# A nanobody against the molybdopterin synthase sulfur carrier subunit

The site on this bacterial protein, the sulfur carrier subunit of molybdopterin synthase, mixes oily and charged groups at close quarters. Phenylalanines and aliphatic side chains lie among arginines and acids, so a binder has to cover nonpolar surface without stranding a charge away from water.

Target sequence: MQIEIEYFALLREEAGCASETIELQQPTPAAVYACLNERHAFSLPAARLRVAVNDRFTEWNTQLDDGDRVVFIPPVAGG

Starting nanobody: EVQLVESGGGLVQPGGSLRLSCAASGRTDSIPFMGWFRQAPGQEREFVALISLGAGNGDYSDSAKGRFTISRDNAKNTVYLQMNSLKPEDTGVYFCAAFGSAEDLDSYWGQGTQVTVSS

Predicted starting complex, target first:
Amino acid sequence: MQIEIEYFALLREEAGCASETIELQQPTPAAVYACLNERHAFSLPAARLRVAVNDRFTEWNTQLDDGDRVVFIPPVAGG
Amino acid sequence: EVQLVESGGGLVQPGGSLRLSCAASGRTDSIPFMGWFRQAPGQEREFVALISLGAGNGDYSDSAKGRFTISRDNAKNTVYLQMNSLKPEDTGVYFCAAFGSAEDLDSYWGQGTQVTVSS
Repeated sequence: MQIEIEYFALLREEAGCASETIELQQPTPAAVYACLNERHAFSLPAARLRVAVNDRFTEWNTQLDDGDRVVFIPPVAGG
Repeated sequence: EVQLVESGGGLVQPGGSLRLSCAASGRTDSIPFMGWFRQAPGQEREFVALISLGAGNGDYSDSAKGRFTISRDNAKNTVYLQMNSLKPEDTGVYFCAAFGSAEDLDSYWGQGTQVTVSS
């Protein structure tokens, strides 16, 4: 299934893009962030972030559906 | 561009209450998330509370749950943080933040308002 990612602030700077799409099997927000962290080597652990799915704040272990839009909200402005 | 102005900070005794306000101006249509972060001297800025302006739900840090309430006034583009049962550990500069706008996925931050909890 495809998951759409939007990056704010420091995460946008570290990813080098404002948004991207990834494909994962039945992921959670935690699994998505782990995958993206391997690609981008983010400086912030998931514990420092808040997560929203389709604009609704959710748990990190909620089940995602195809086409869901996930945002990660960091506690700092960009670089 | 989005400008954020905080107000409502001050000095309060332990157990007291304060209500912070954040007025957003500029290109404020379609801002998806707003909220509050705080920073004590020598500490990293930490999450306090966020509200989704689209979904309407709130998200709170463990230290804020049960004591603080985030709310919005859509007619005035204003977000509030009601802080009850304040403790000295809540002392710091409280920053309003907005994440996203009609034009971009940037973050916007106010100048901060000082909250001091001391006997």

Both chains are numbered sequentially, without antibody numbering conventions. All structures and outcomes here come from computational predictions assessed at the interface, and none is measured. Every change is made in the binder, starting from the running best.

## CDR3 and the surface around target F8

The first variant is G100V/S107M. In the starting design, G100 grazes target F8 and S107 brushes target A9 and A77. The variant is a better predicted binder and becomes the running best. V100 and M107 make only light contact, with target F8 and with A9 and V76 respectively. Binder L105 leaves the surface, D106 settles against target F8, and the backbones of binder Y60 and E103 gain hydrogen bonds to target R50 and R12. The benefit may come from a repositioned CDR3, though neither change can be credited alone.

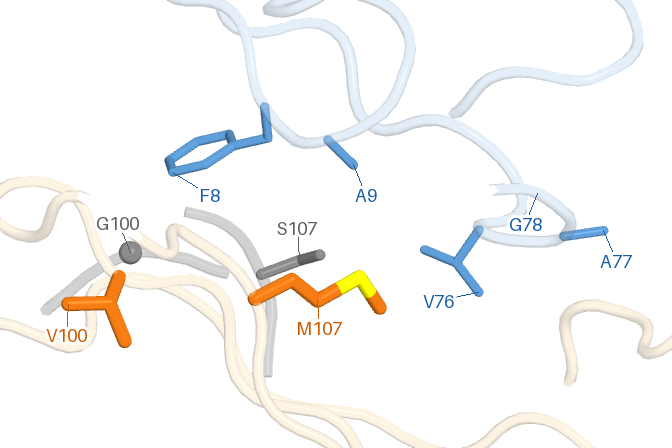
G100V/S107M near target F8, A9, V76 and A77, with old side chains in gray, new ones in orange and target residues in blue. These views use one predicted model apiece and draw its polar contacts as dashes; the text goes by what most predictions agree on, which may be fewer bonds.

I51V/V100P alters two marginal contacts, I51 with target F57 and V100 with target F8. The result is a poorer predicted binder. Both new residues remain peripheral, but binder E103 loses its hydrogen bond to target R12, and D106 no longer rests against F8 and R12. Proline's restricted backbone may reshape the loop, although I51V could contribute.

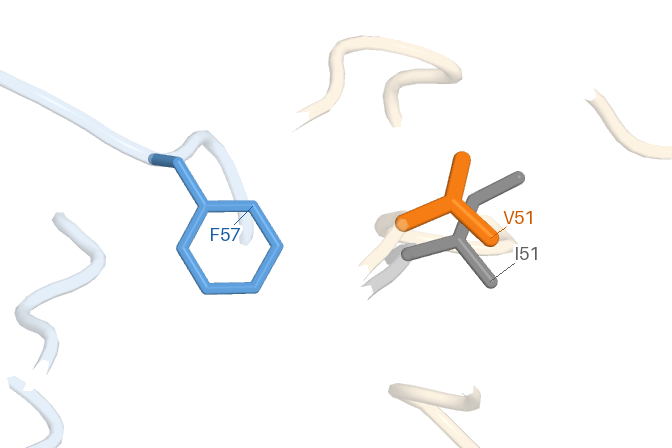
I51V beside target F57.

## CDR2 and the surface around target R50 and F57

L50E replaces a leucine that nestles against target R50, F57 and I73. This is a far poorer predicted binder, and the complex cannot be modelled reliably. Despite the nearby arginine, burying a carboxylate beside two hydrophobic side chains probably costs too much lost hydration.

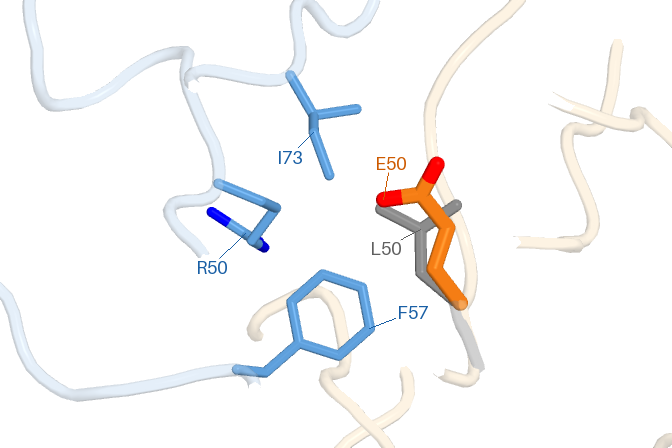
L50E with target R50, F57 and I73.

D59G removes an aspartate that forms a salt bridge with target R50 and leans on F57. The variant is a poorer predicted binder. Glycine only skims target F57 and offers R50 no partner, which likely explains the decline.

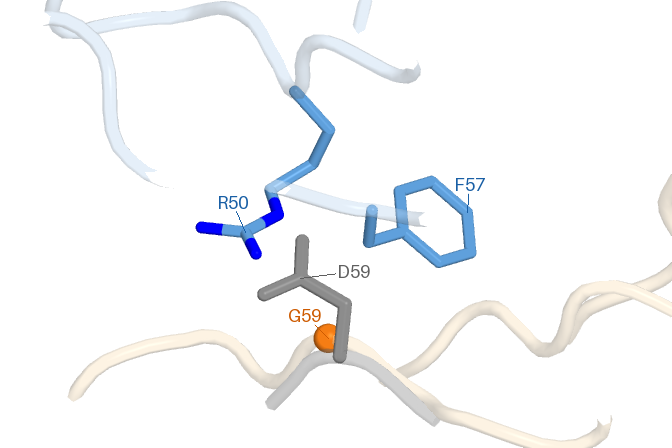
D59G near target R50 and F57.

Next comes L50M/A55K/N57V. Binder L50 lies against target R50, F57 and I73, and A55 against target R56, while N57 touches R56 and F57 and hydrogen-bonds to the F57 backbone. A far poorer predicted binder results, with no dependable placement on the target. Lysine might repel target R56, and valine has no hydrogen-bonding side chain, but the effects cannot be separated.

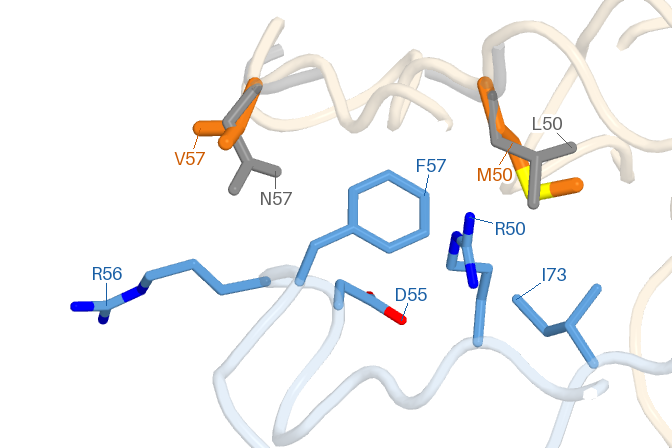
The L50M and N57V changes with target R50, D55, R56, F57 and I73.

## Aspartates facing the target's arginines

In V100M/D106G, the valine grazes target F8, while the aspartate contacts F8 and R12, forms a salt bridge with R12 and hydrogen-bonds to the target's A9 backbone. The pair makes a poorer predicted binder. M100 stays peripheral, G106 retains only faint contact, and binder F33 slips off target F8. Losing the aspartate's polar interactions is the likeliest cause, though it is not tested alone.

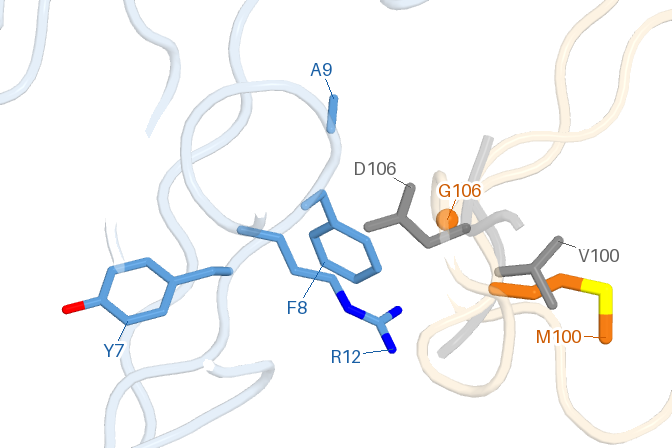
V100M/D106G near target F8, A9 and R12.

D59Q puts a neutral amide in place of the acid that pairs with target R50 and touches F57. It is a poorer predicted binder. Glutamine reaches both residues and hydrogen-bonds to R50, but the salt bridge is gone, as are the contacts of binder F33 with target F8 and binder F37 with target P75. Together with D59G, this suggests that the charge itself matters.

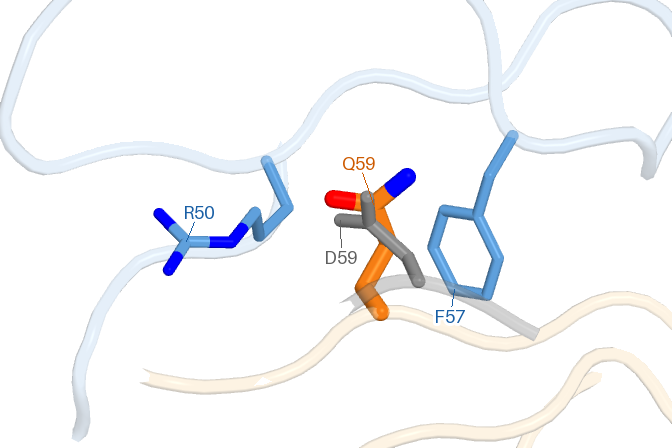
D59Q with target R50 and F57.

## CDR2 along target D55 and R56

S52E/A55E introduces two acids. Binder S52 hydrogen-bonds to the backbone of target D55 and touches F57, and A55 rests on target R56. The variant is a far poorer predicted binder. E55 does form a salt bridge with target R56, and E52 hydrogen-bonds to the F57 backbone, but binder F33 loses target F8 and V71. Extra bulk and negative charge near target D55 may disturb the central packing by more than a new ion pair repays.

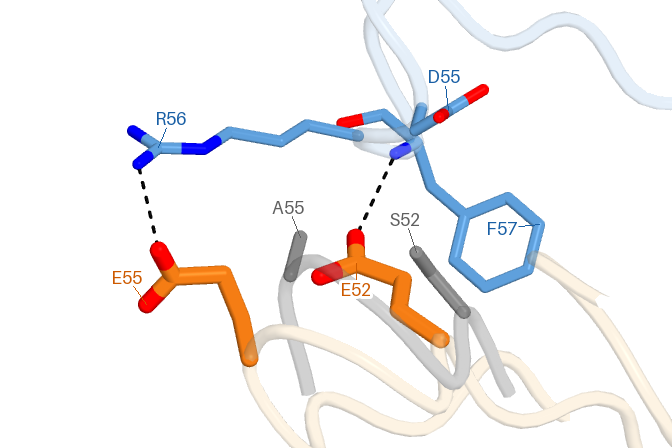
S52E/A55E beside target D55, R56 and F57.

L50V/N57T/S101M shortens the leucine against target R50, F57 and I73, swaps the asparagine against target R56 and F57, and enlarges a serine that brushes target E6 and F8. Together they give a poorer predicted binder. M101 gains contact with target F8, but V50 reaches only F57, and T57 keeps just the hydrogen bond to that residue's backbone. Thinner CDR2 packing plausibly outweighs the gain.

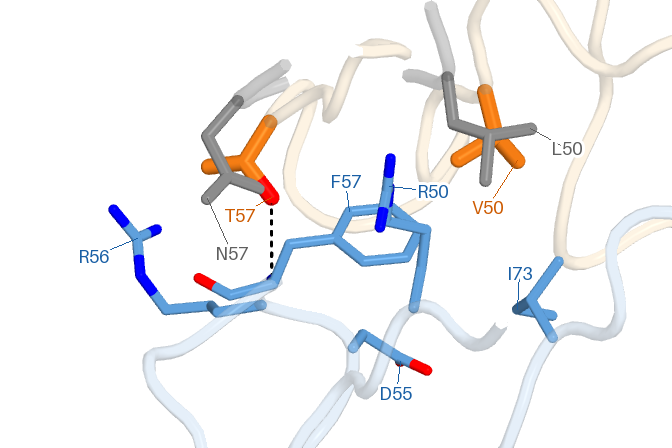
The L50V and N57T changes with target R50, R56, F57 and I73.

## Where CDR1 and CDR2 approach target D55

P32F replaces a CDR1 proline that makes only glancing contact with target F8. This variant is a poorer predicted binder. The new ring does lie against F8, but binder F33 loses target V71 and D106 fits less closely against target R12. The added bulk may unsettle its neighbours.

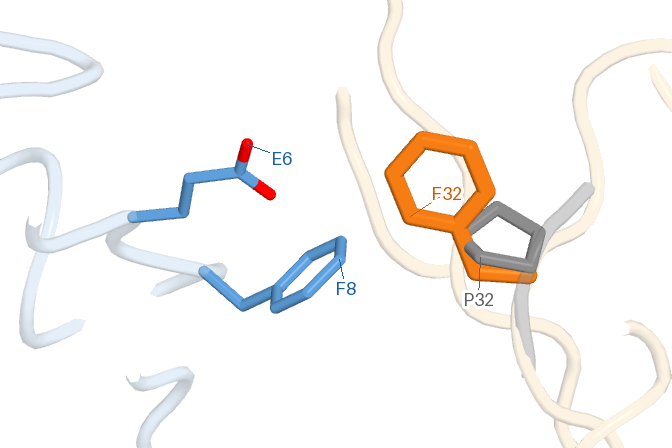
P32F near target E6 and F8.

P32R changes the same proline at the edge of target F8. It is a better predicted binder and takes over as the running best. Arginine lies along F8 and forms salt bridges with target E6 and D55, while the backbones of binder A102 and D104 gain hydrogen bonds to target R12. Since phenylalanine also covers F8, reaching the acids is the likely advantage, apparently enough to offset the like charge of nearby target R69.

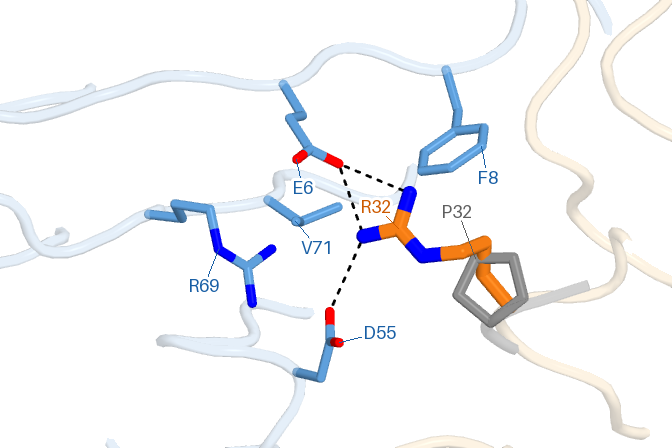
P32R with target E6, F8, D55, R69 and V71.

In G54R/A55T/L105R, only A55 starts with a steady contact, against target R56. The combination is a better predicted binder and becomes the running best. R54 forms a salt bridge with target D55 and hydrogen-bonds to the N54 backbone, although it too lies near target R69. T55 rests on target D55 and hydrogen-bonds to its backbone, and R105 has no lasting contact. The network around D55 probably explains the gain, but no change is isolated.

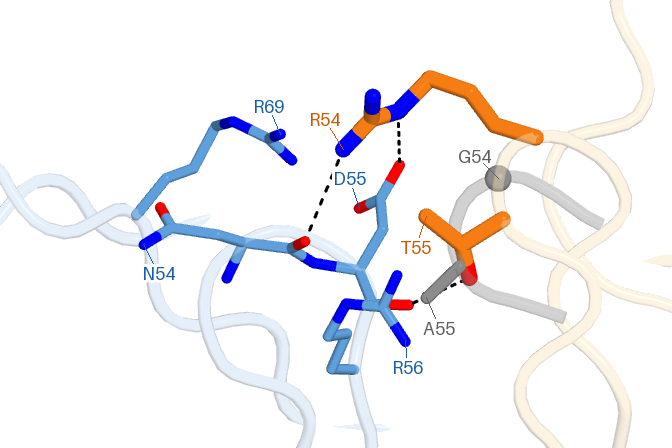
The G54R and A55T changes with target N54, D55, R56 and R69.

## The hydrophobic centre and its borders

L50Q/V100T/S101G alters the leucine against target R50, F57 and I73, plus two residues that skim target F8. The outcome is a far poorer predicted binder. Q50 touches only F57, T100 stays marginal, and the G101 backbone hydrogen-bonds to target R12. Binder R32 also loses target F8, and F33 loses V71. As with L50E, a polar group probably suits position 50 badly, though the CDR3 changes may contribute.

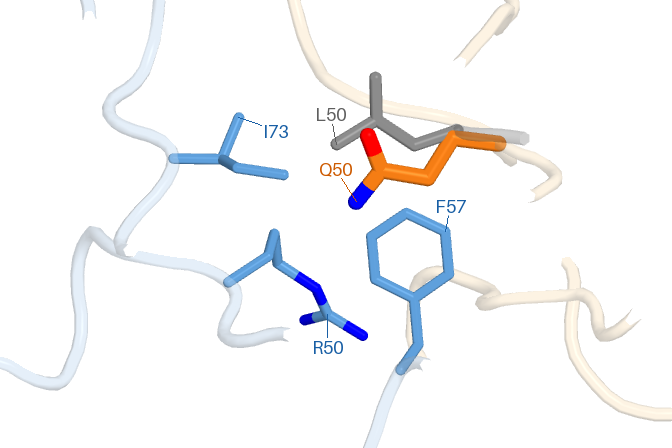
L50Q with target R50, F57 and I73.

F33Y adds a hydroxyl to the ring that contacts target F8, A52, D55, F57, V71 and I73. It is an essentially equivalent predicted binder, and the running best keeps F33. Tyrosine preserves the hydrophobic contacts and hydrogen-bonds to target D55, while binder R54 loses its bond to the target's N54 backbone. The two effects may cancel.

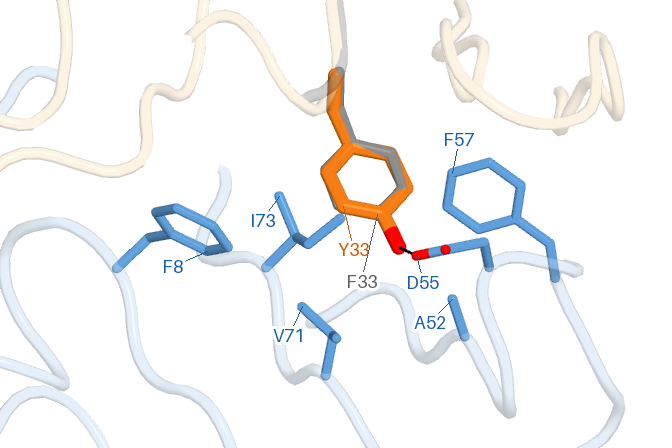
F33Y among target F8, A52, D55, F57, V71 and I73.

F99L replaces a ring that sits against target F8 and I73. This makes a poorer predicted binder. Leucine touches both, but binder R32 and F33 lose target F8, and F33 also loses V71. The larger, flat ring may help hold its neighbours in place.

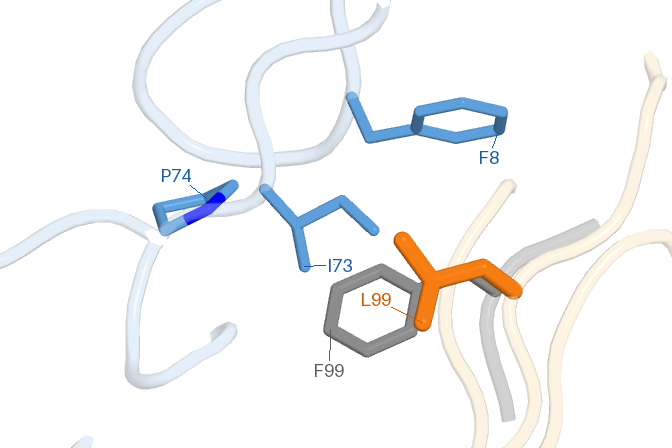
F99L near target F8, I73 and P74.

I51W/D59F/D106W puts aromatics in place of an isoleucine grazing target F57 and the aspartates paired with target R50 and R12. It is a far poorer predicted binder, with no trustworthy model of the complex. Losing both salt bridges while adding so much bulk is a plausible cause.

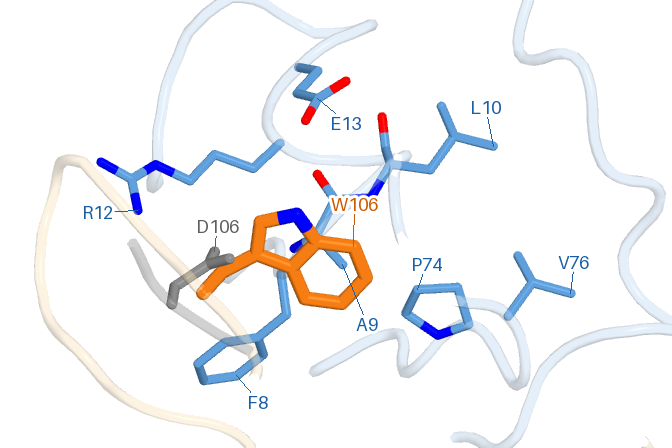
D106W near target F8, A9 and R12, with the variant laid onto the earlier design's pose.

## What this target wants

The best design overall carries P32R/G54R/A55T/G100V/L105R/S107M and is a far better predicted binder than the starting nanobody.

Final sequence: EVQLVESGGGLVQPGGSLRLSCAASGRTDSIRFMGWFRQAPGQEREFVALISLRTGNGDYSDSAKGRFTISRDNAKNTVYLQMNSLKPEDTGVYFCAAFVSAEDRDMYWGQGTQVTVSS

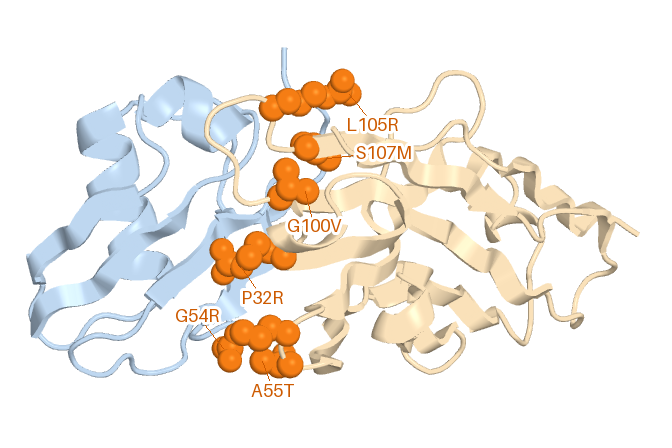
The final complex, with the target pale blue, the binder pale orange and side chains that differ from the start as orange spheres.

The predictions favor a hydrophobic centre over target F8, F57, V71 and I73, supplied by phenylalanine or tyrosine at binder position 33, leucine at 50 and phenylalanine at 99. Around it, they favor matched charges: binder D59 and D106 facing target R50 and R12, and binder R32 reaching target E6 and D55. Binder R54 and T55 near target D55, and V100 and M107 in CDR3, are supported only as parts of combinations.

The predictions argue against charged or polar groups at binder position 50, removing either aspartate, an aromatic ring at 32, and paired acids at 52 and 55. A new contact is not enough in itself, since several variants gain one while loosening the central packing and end up as poorer predicted binders.